The target was a DUF2442 domain-containing protein from Phycisphaerae, or possibly one domain of it.

Target sequence: MKSSKRGQNTSDLEVTNISQHGFWLWLNGTEYFLPFARFPWFKDATIAEITDVELLHGHHLHWPRLDVDLSAEMLQDPTKYPLVSK

Starting nanobody, numbered sequentially along the chain: QVQLQESGGGSVQAGGSLRLSCVASGSGFRVDVMDWYRQAPGKQRELVAGITRDGTTVYGDFVKGRFTISRDNAKNTVYLQMDSLKPEDTAVYYCAAIVKGSSGSLYQYWGHGTQVTVSS

The predicted pose of the binder on its target:
């Protein structure tokens, strides 16, 4: 049902699925896959740790229990880790 | 801070092979992911292959089994074995290293690149 998925808190940012190969993240109307092969810091994490994520400043993802920070831009181009050149 | 030094590039005829190496150096760090990227003139940089500390690999779709990435964690070195090379593989190949800092931020360090030229 469409209306059950439109709550602003639940539709803006949510981990939607976890598998042995990675997890899916819903962010602002788009679903992204984060493979453990590219994001190894999540591989041995618990469900509680992976699902405990917050969006800061509209474009910064923070996992407080894992101490991992990703930019939302990185989800659109997983070949970039945008914080440091050299 | 991490410094990366590539080697092994050069010229080769189509169908040939090359092996690239990249050594990561610096103090007090653990490299979580090591990658090879490539960029041809006028094209966007693209991931060739990546490997985690435990040996889990990914490859760009264009590789089609022709390249193999490996790493030696004791030497902080990543290798790219390139077989069955094609002229379209001509590019500058860049090593990248990804490190999680103490604040949880991910840092990506780049090498200077090594030229690979495949002639028909």
């Amino acid at each position: 049902m469409k209306s059950s998925k439109r709550g602003q808190n639940t539709s803006d940012l949510e981990v939607t699925n976890i598998s042995q190969h990675g997890f899916w993240l819903w962010l602002n109307g788009t679903e992204y896959f984060l493979p453990f092969a590219r994001f190894p810091w999540f591989k041995d994490a618990t469900i509680a740790e992976i699902t405990d994520v917050e969006l800061l400043h509209g474009h910064h993802l923070h996992w407080p229990r894992l101490d991992v920070d990703l930019s939302a831009e990185m989800l659109q181009d997983p070949t970039k880790y945008p914080l440091v050149s050299k | 801070q991490v410094q990366l030094q590539e080697s092994g590039g050069g010229s080769v005829q189509a169908g040939g092979s090359l092996r690239l190496s990249c050594v990561a150096s610096g103090s007090g760090f653990r490299v979580d992911v090591m990658d090879w990227y490539r960029q041809a003139p006028g094209k966007q940089r693209e991931l060739v292959a990546g490997i985690t500390r435990d040996g889990t690999t990914v490859y760009g779709d264009f590789v089609k089994g022709r390249f193999t990435i490996s790493r030696d964690n004791a030497k902080n070195t990543v290798y790219l074995q390139m077989d069955s090379l094609k002229p379209e593989d001509t590019a500058v190949y860049y090593c990248a290293a990804i490190v999680k800092g103490s604040s949880g931020s991910l840092y990506q360090y780049w090498g200077h690149g090594t030229q690979v030229t495949v002639s028909s």

All structures and outcomes here were computed, with each effect judged from a predicted interface and nothing measured in a laboratory.

The first step was Ser105Met, in the binder's CDR3, where serine only grazed the target's Asp69. Computed binding went up, and the variant became the parent. Methionine lay against the target's Asp69, Leu70 and Ser71, probably because its long, flexible side chain could cover a stretch of strand beyond serine's reach. The pose also shifted: the binder's Val33 reached target Arg38 and its Leu106 reached target Phe39 and Val68, while its Asp32 lost a hydrogen bond to target Trp41.

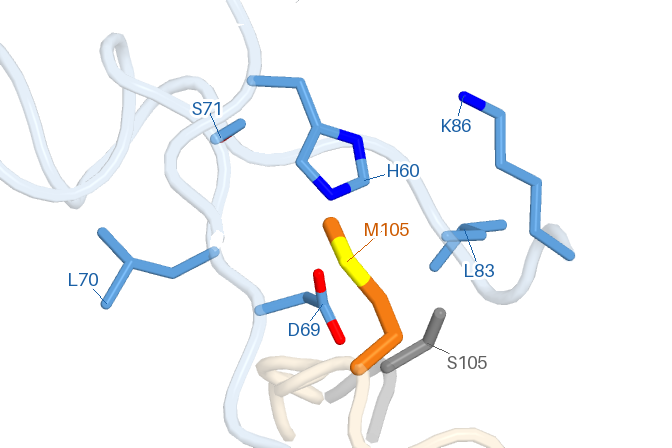
Ser105Met near the target's Asp69, Leu70 and Ser71, with the old side chain gray, the new one orange and target residues blue. Throughout, dashed lines are the polar contacts of just the one model drawn; the text follows the consensus of the predictions, so the two can differ.

Val58Ile + Leu106Val came next. In CDR2, Val58 rested on the target's Ala37; in CDR3, Leu106 touched the target's Phe39, Trp41, Val68, Leu70 and Met74 and made a backbone hydrogen bond with Asp69. The pair was computed to be favorable and was carried forward. Ile58 stayed on Ala37, Val106 gave up only Phe39 and Val68, and the binder's Trp110 met target Pro82. Valine's β-branched side chain may suit the strand-like pairing, but neither substitution was tested alone.

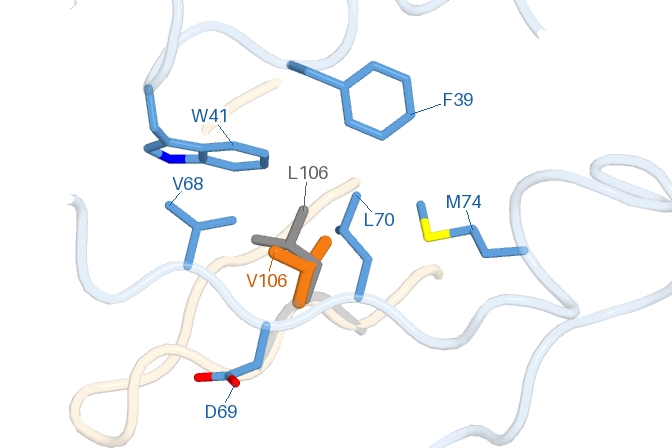
Leu106Val among the target's Phe39, Trp41, Val68, Leu70 and Met74.

Gly104Phe + Val106Thr altered the CDR3 residues whose backbones bonded to the target's Asp69, with Val106 also touching its Trp41, Leu70 and Met74. Computed binding fell sharply. No reliable pose emerged. A ring may have crowded the backbone pairing, or threonine's hydroxyl may have suited the nonpolar patch poorly.

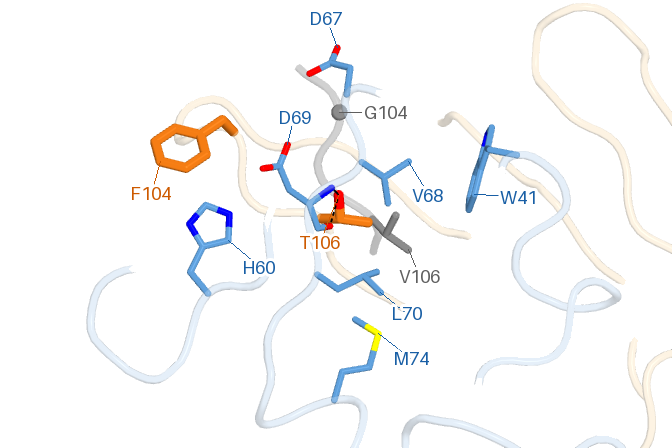
Gly104Phe + Val106Thr near the target's Trp41, Asp69, Leu70 and Met74.

Asp32Thr changed a CDR1 residue that lay against the target's Trp41. On its own, this substitution was computed to be strongly unfavorable, and the complex could not be modelled with confidence. Aspartate's charge or shape may have helped hold the loop beside the indole ring, although that contact hardly explained so large an effect.

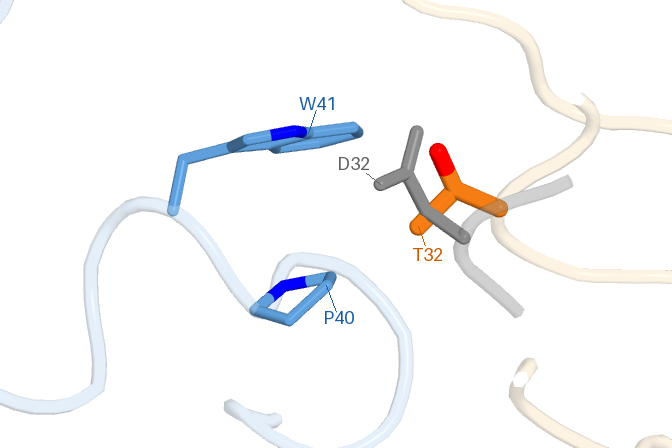
Asp32Thr beside the target's Pro40 and Trp41.

Gly104Arg + Val106Asp again replaced the binder's backbone partners of target Asp69, and with them valine's contact with Trp41, Leu70 and Met74. The computed effect was highly unfavorable, leaving the binder's placement uncertain. Arginine might have complemented the target's nearby aspartates, but a carboxylate at binder position 106 would probably be costly to bury among nonpolar groups.

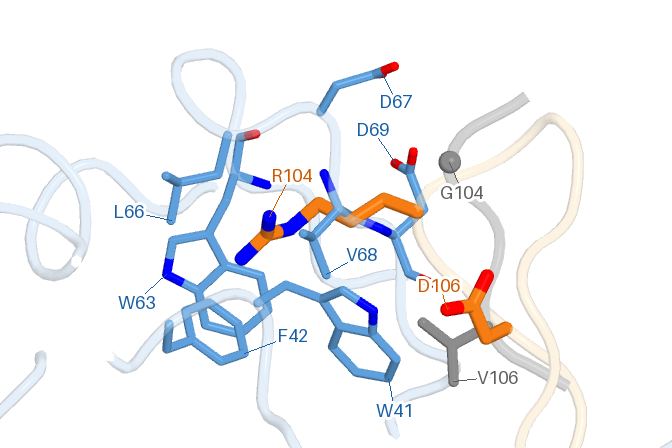
Gly104Arg + Val106Asp, laid onto the parent's pose, near the target's Trp41, Asp67, Val68 and Asp69.

In the step Ile98Tyr + Met105Tyr, both sites were in CDR3. Isoleucine had touched the target's Arg38, Trp41 and Met74, and methionine its Asp69, Leu70 and Ser71. Computed binding dropped a long way. Tyr98 kept Trp41 and Met74 and hydrogen-bonded to Arg38, while Tyr105 touched His60 and Asp69 but left Leu70 and Ser71. The binder's Thr56 gained target Ala37, and its Trp110 lost target Pro82. Rigid rings perhaps fitted these surfaces less well than aliphatic chains, despite the added hydrogen bond.

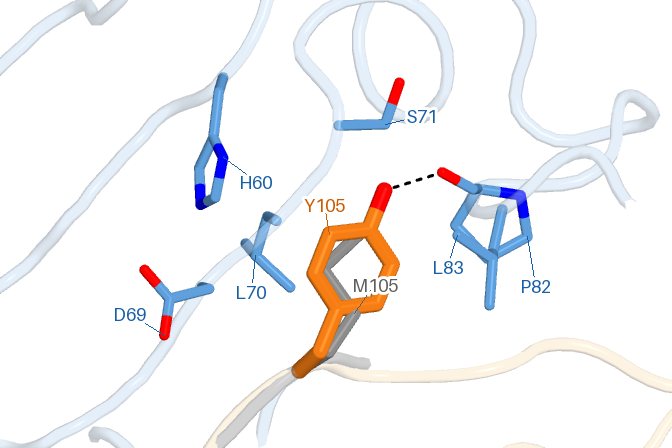
Met105Tyr near the target's His60, Asp69, Leu70 and Ser71.

Asp32Ser + Gly104Asp combined a change at the binder's contact with target Trp41 and another at its backbone bond to target Asp69. The result was a steep decline in computed binding. There was no trustworthy pose to inspect. Losing Asp32 had already been costly alone, and the new carboxylate may also have been repelled by the target's Asp67 and Asp69.

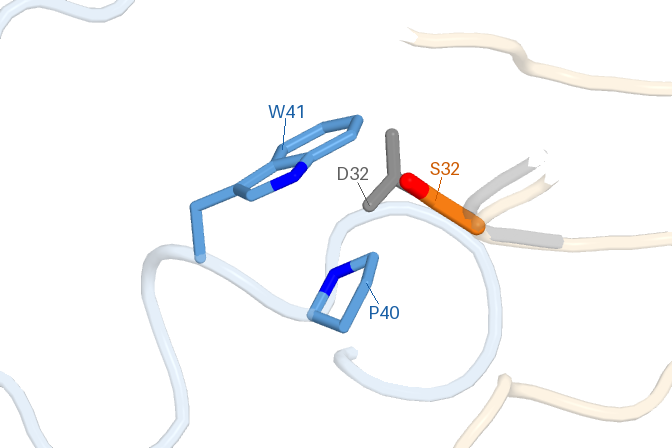
Asp32Ser, laid onto the parent's pose, beside the target's Pro40 and Trp41.

Val33Trp + Val106Leu enlarged the CDR1 valine resting on the target's Arg38 and Pro40, and the CDR3 valine resting on its Trp41, Leu70 and Met74. This was computed to be very unfavorable, with no dependable binding geometry. Since earlier parents had accommodated Leu106, crowding by Trp33 was the likelier cause, though it was not isolated.

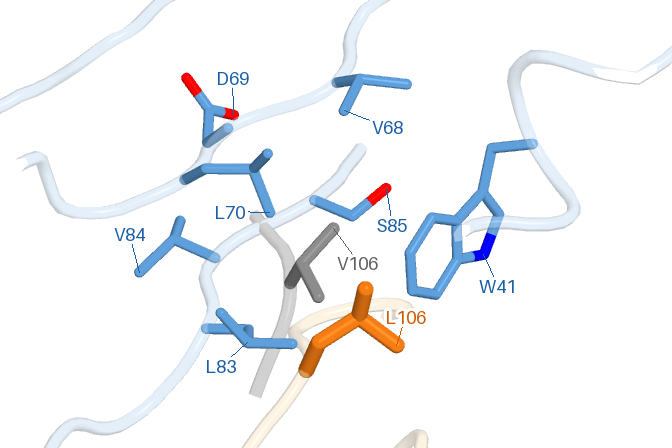
Val106Leu near the target's Trp41, Val68, Asp69 and Leu70.

The following step, Gly104Gln + Tyr107Trp, paired the glycine bonded to the backbone of target Asp69 with a CDR3 tyrosine that had no stable target contact. Computed binding went down markedly. Yet Gln104 kept the backbone bond and touched target Asp67, and Trp107 reached target Val84 and Lys86, so the contacts did not explain the loss. Every replacement of Gly104 had fared badly, suggesting a need for glycine's conformational freedom, but each had come with a second substitution.

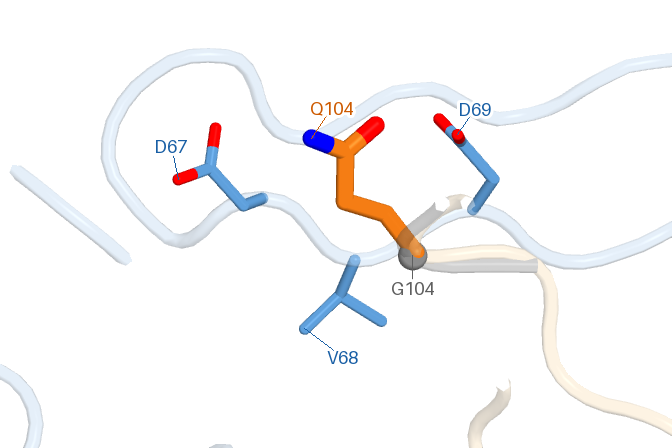
Gly104Gln beside the target's Asp67, Val68 and Asp69.

Asp54Asn + Thr56Ser acted on CDR2, where aspartate brushed the target's Lys43 and threonine hydrogen-bonded to it. The pair was computed to be unfavorable. Neither new residue held a lasting contact, and the binder's Trp110 left target Pro82. Removing the negative charge and threonine's methyl group plausibly loosened the loop's hold on the lysine.

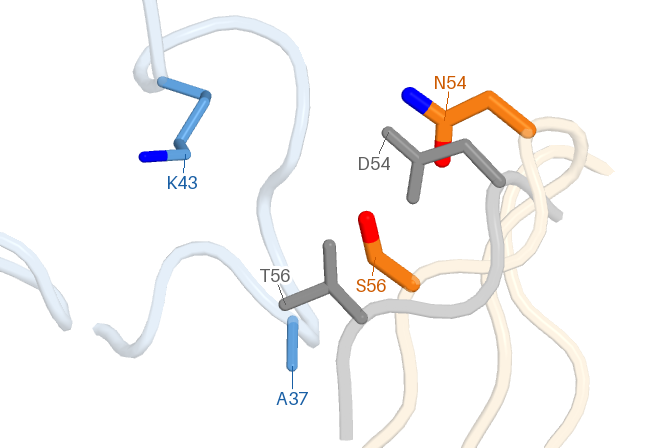
Asp54Asn + Thr56Ser near the target's Ala37 and Lys43.

With Ile98Tyr + Ser103Asn, the binder's isoleucine on target Arg38, Trp41 and Met74 changed alongside a CDR3 serine that skimmed target Asp67 and Asp69. Computed binding declined. Asn103 remained as peripheral as serine, whereas Tyr98 retained only Trp41. Elsewhere, binder Val33 moved from target Arg38 to Trp41, and binder Leu47 and Thr56 reached target Arg38 and Ala37, respectively. Both variants carrying Tyr98 had lost ground, hinting that isoleucine fitted this site better.

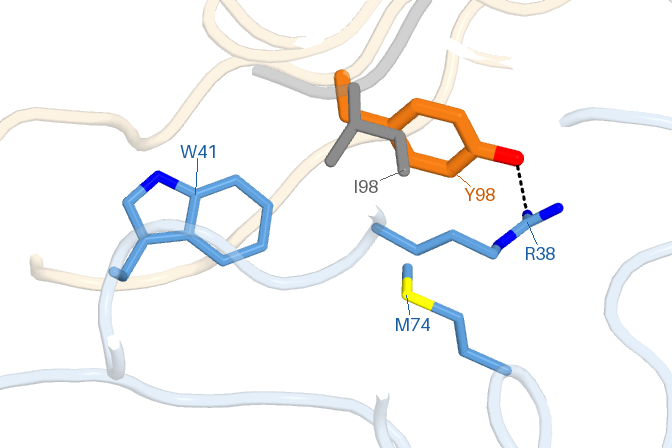
Ile98Tyr among the target's Arg38, Trp41 and Met74.

Asp35Glu + Thr57Trp lengthened a CDR1 residue salt-bridged to the target's Arg38 and enlarged a CDR2 residue with no persistent contact. Computed binding rose, and this variant became the parent. Glu35 preserved the salt bridge, while Trp57 spread over the target's Val84, Ser85 and Lys86. The pose shifted, bringing binder Thr56 onto target Ala37 and taking binder Trp110 off target Pro82. The broad indole probably helped by covering additional surface, although glutamate's longer reach may have contributed.

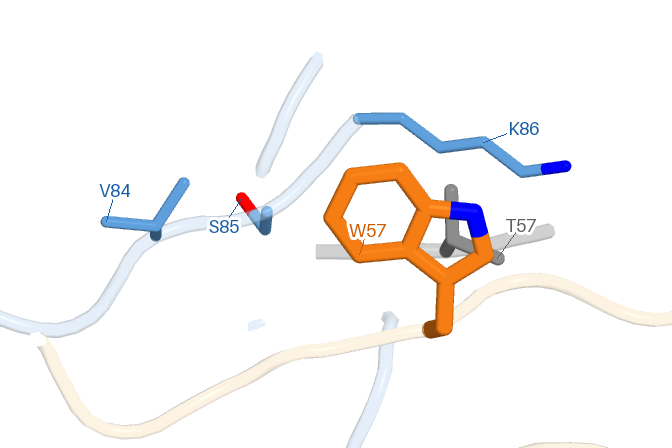
Thr57Trp against the target's Val84, Ser85 and Lys86.

Val31Ile added a methylene group to a CDR1 residue that did not consistently touch the target. The substitution was computed to be about neutral, and the parent was retained. Isoleucine found no steady partner either, so the extra bulk presumably had nothing to act on.

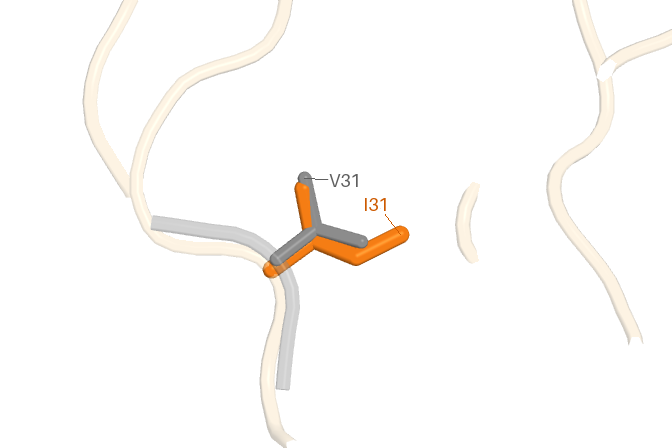
Val31Ile, with no target residue close enough to be drawn.

Lys100Asp + Ser103Tyr involved a CDR3 lysine that lay along the target's Trp41 and Val68 and hydrogen-bonded to the backbone of Asp67, together with the serine at the edge of Asp67 and Asp69. The combination was computed to be strongly unfavorable. Neither replacement engaged the target steadily. In a shifted pose, the binder's framework Arg45 met target Pro78, Tyr81 and Leu83, but binder Tyr37 lost its hydrogen bond to target Arg38, and binder Trp57 left target Val84 and Ser85. Aspartate lacks lysine's long aliphatic stem and donor group and brings negative charge to an acidic strand, which could account for much of the loss.

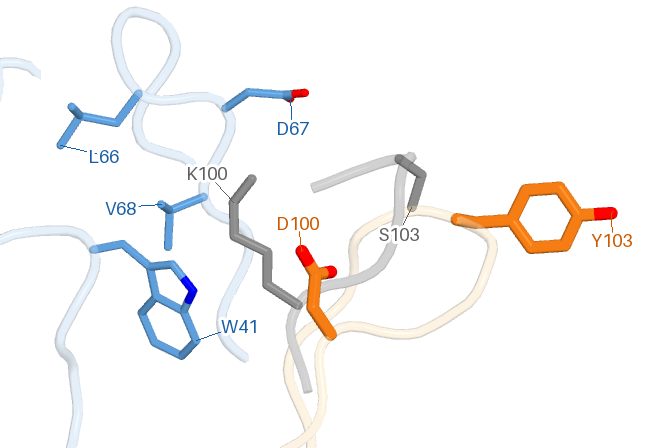
Lys100Asp + Ser103Tyr near the target's Trp41, Leu66, Asp67 and Val68.

Val33Asn + Trp57Ala replaced the binder's valine on target Arg38 and Pro40 and its tryptophan on target Val84, Ser85 and Lys86. Computed binding went down substantially. Asn33 kept Arg38 and hydrogen-bonded to the backbone of target Ala37 but lost Pro40, and Ala57 made no stable contact. Binder Thr52 also left Pro40, and binder Thr56 left Ala37 and Lys43. The new hydrogen bond apparently could not offset the lost packing, though the two substitutions' shares were unresolved.

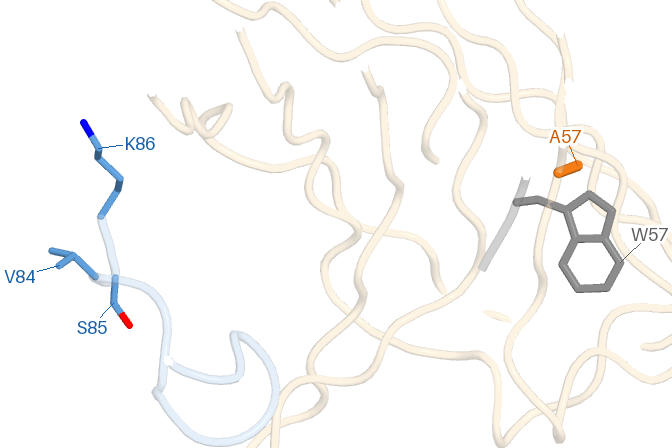
Trp57Ala near the target's Val84, Ser85 and Lys86.

Val106Lys was made at the binder's valine that touched target Trp41 and Leu70 and paired with the backbone of Asp69. This single change was computed to be severely unfavorable. No convincing pose remained. The likely reason was the cost of placing a charged group in a nonpolar site, consistent with the losses in the pairs containing Thr106 and Asp106.

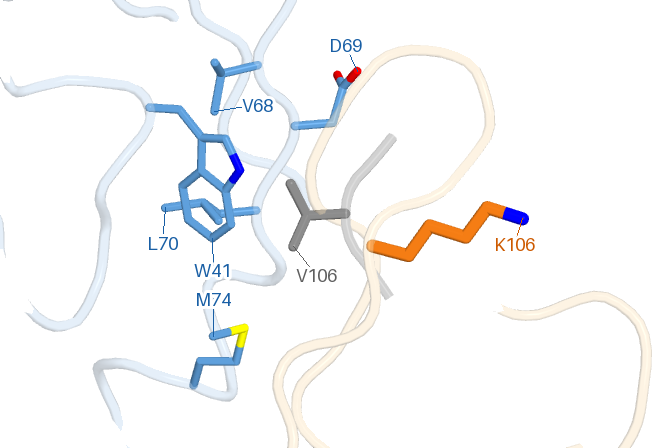
Val106Lys near the target's Trp41, Val68, Asp69, Leu70 and Met74.

The best design overall carried Asp35Glu + Thr57Trp + Val58Ile + Ser105Met + Leu106Val. Its computed binding was far above that of the starting nanobody, and its interface was predicted with confidence.

Final sequence: QVQLQESGGGSVQAGGSLRLSCVASGSGFRVDVMEWYRQAPGKQRELVAGITRDGTWIYGDFVKGRFTISRDNAKNTVYLQMDSLKPEDTAVYYCAAIVKGSSGMVYQYWGHGTQVTVSS

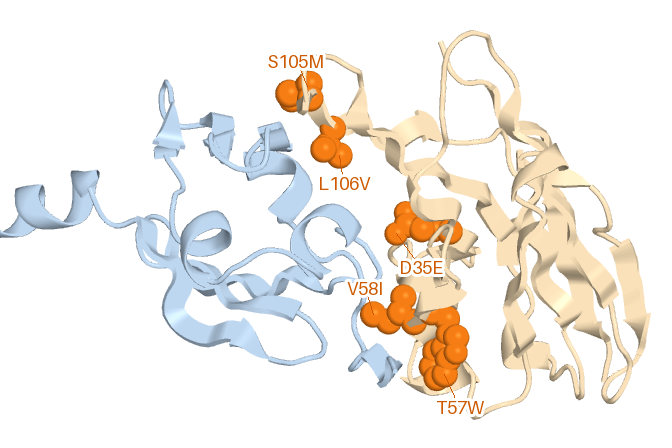
The whole final complex, with the target pale blue, the binder pale orange and the side chains that differ from the start shown as orange spheres.

The predictions favored a binder that covered the target's Trp41, Leu70 and Met74 with aliphatic groups, supplied by Ile98, Val106 and the stem of Lys100. Binder Asp32, which both touched and hydrogen-bonded to Trp41 in the final model, was worth keeping. Beside that patch, the preferred CDR3 paired with the backbone of target Asp69 through Gly104 and Val106, and laid a flexible methionine at position 105 over target Asp69 and Ser71.

Around this core, the favored designs met target Arg38 with an acid at binder position 35 and a hydrogen bond from Tyr37, and target Lys43 with Asp54 and Thr56. A compact nonpolar residue at binder position 33 suited target Arg38 and Pro40. A broad aromatic at 57 covered target Val84 to Lys86, supported by Ile58 on target Pro35, Ala37 and Leu83 and by a backbone bond from binder Tyr59 to target Val84.

The predictions argued most directly against a positive charge at binder position 106 and against replacing Asp32 with threonine. With less certainty, because the substitutions came in pairs, they also disfavored polar or acidic residues at 106, any replacement of Gly104, an acid at 100, asparagine at 33, and aromatic rings at 33, 98 or 105.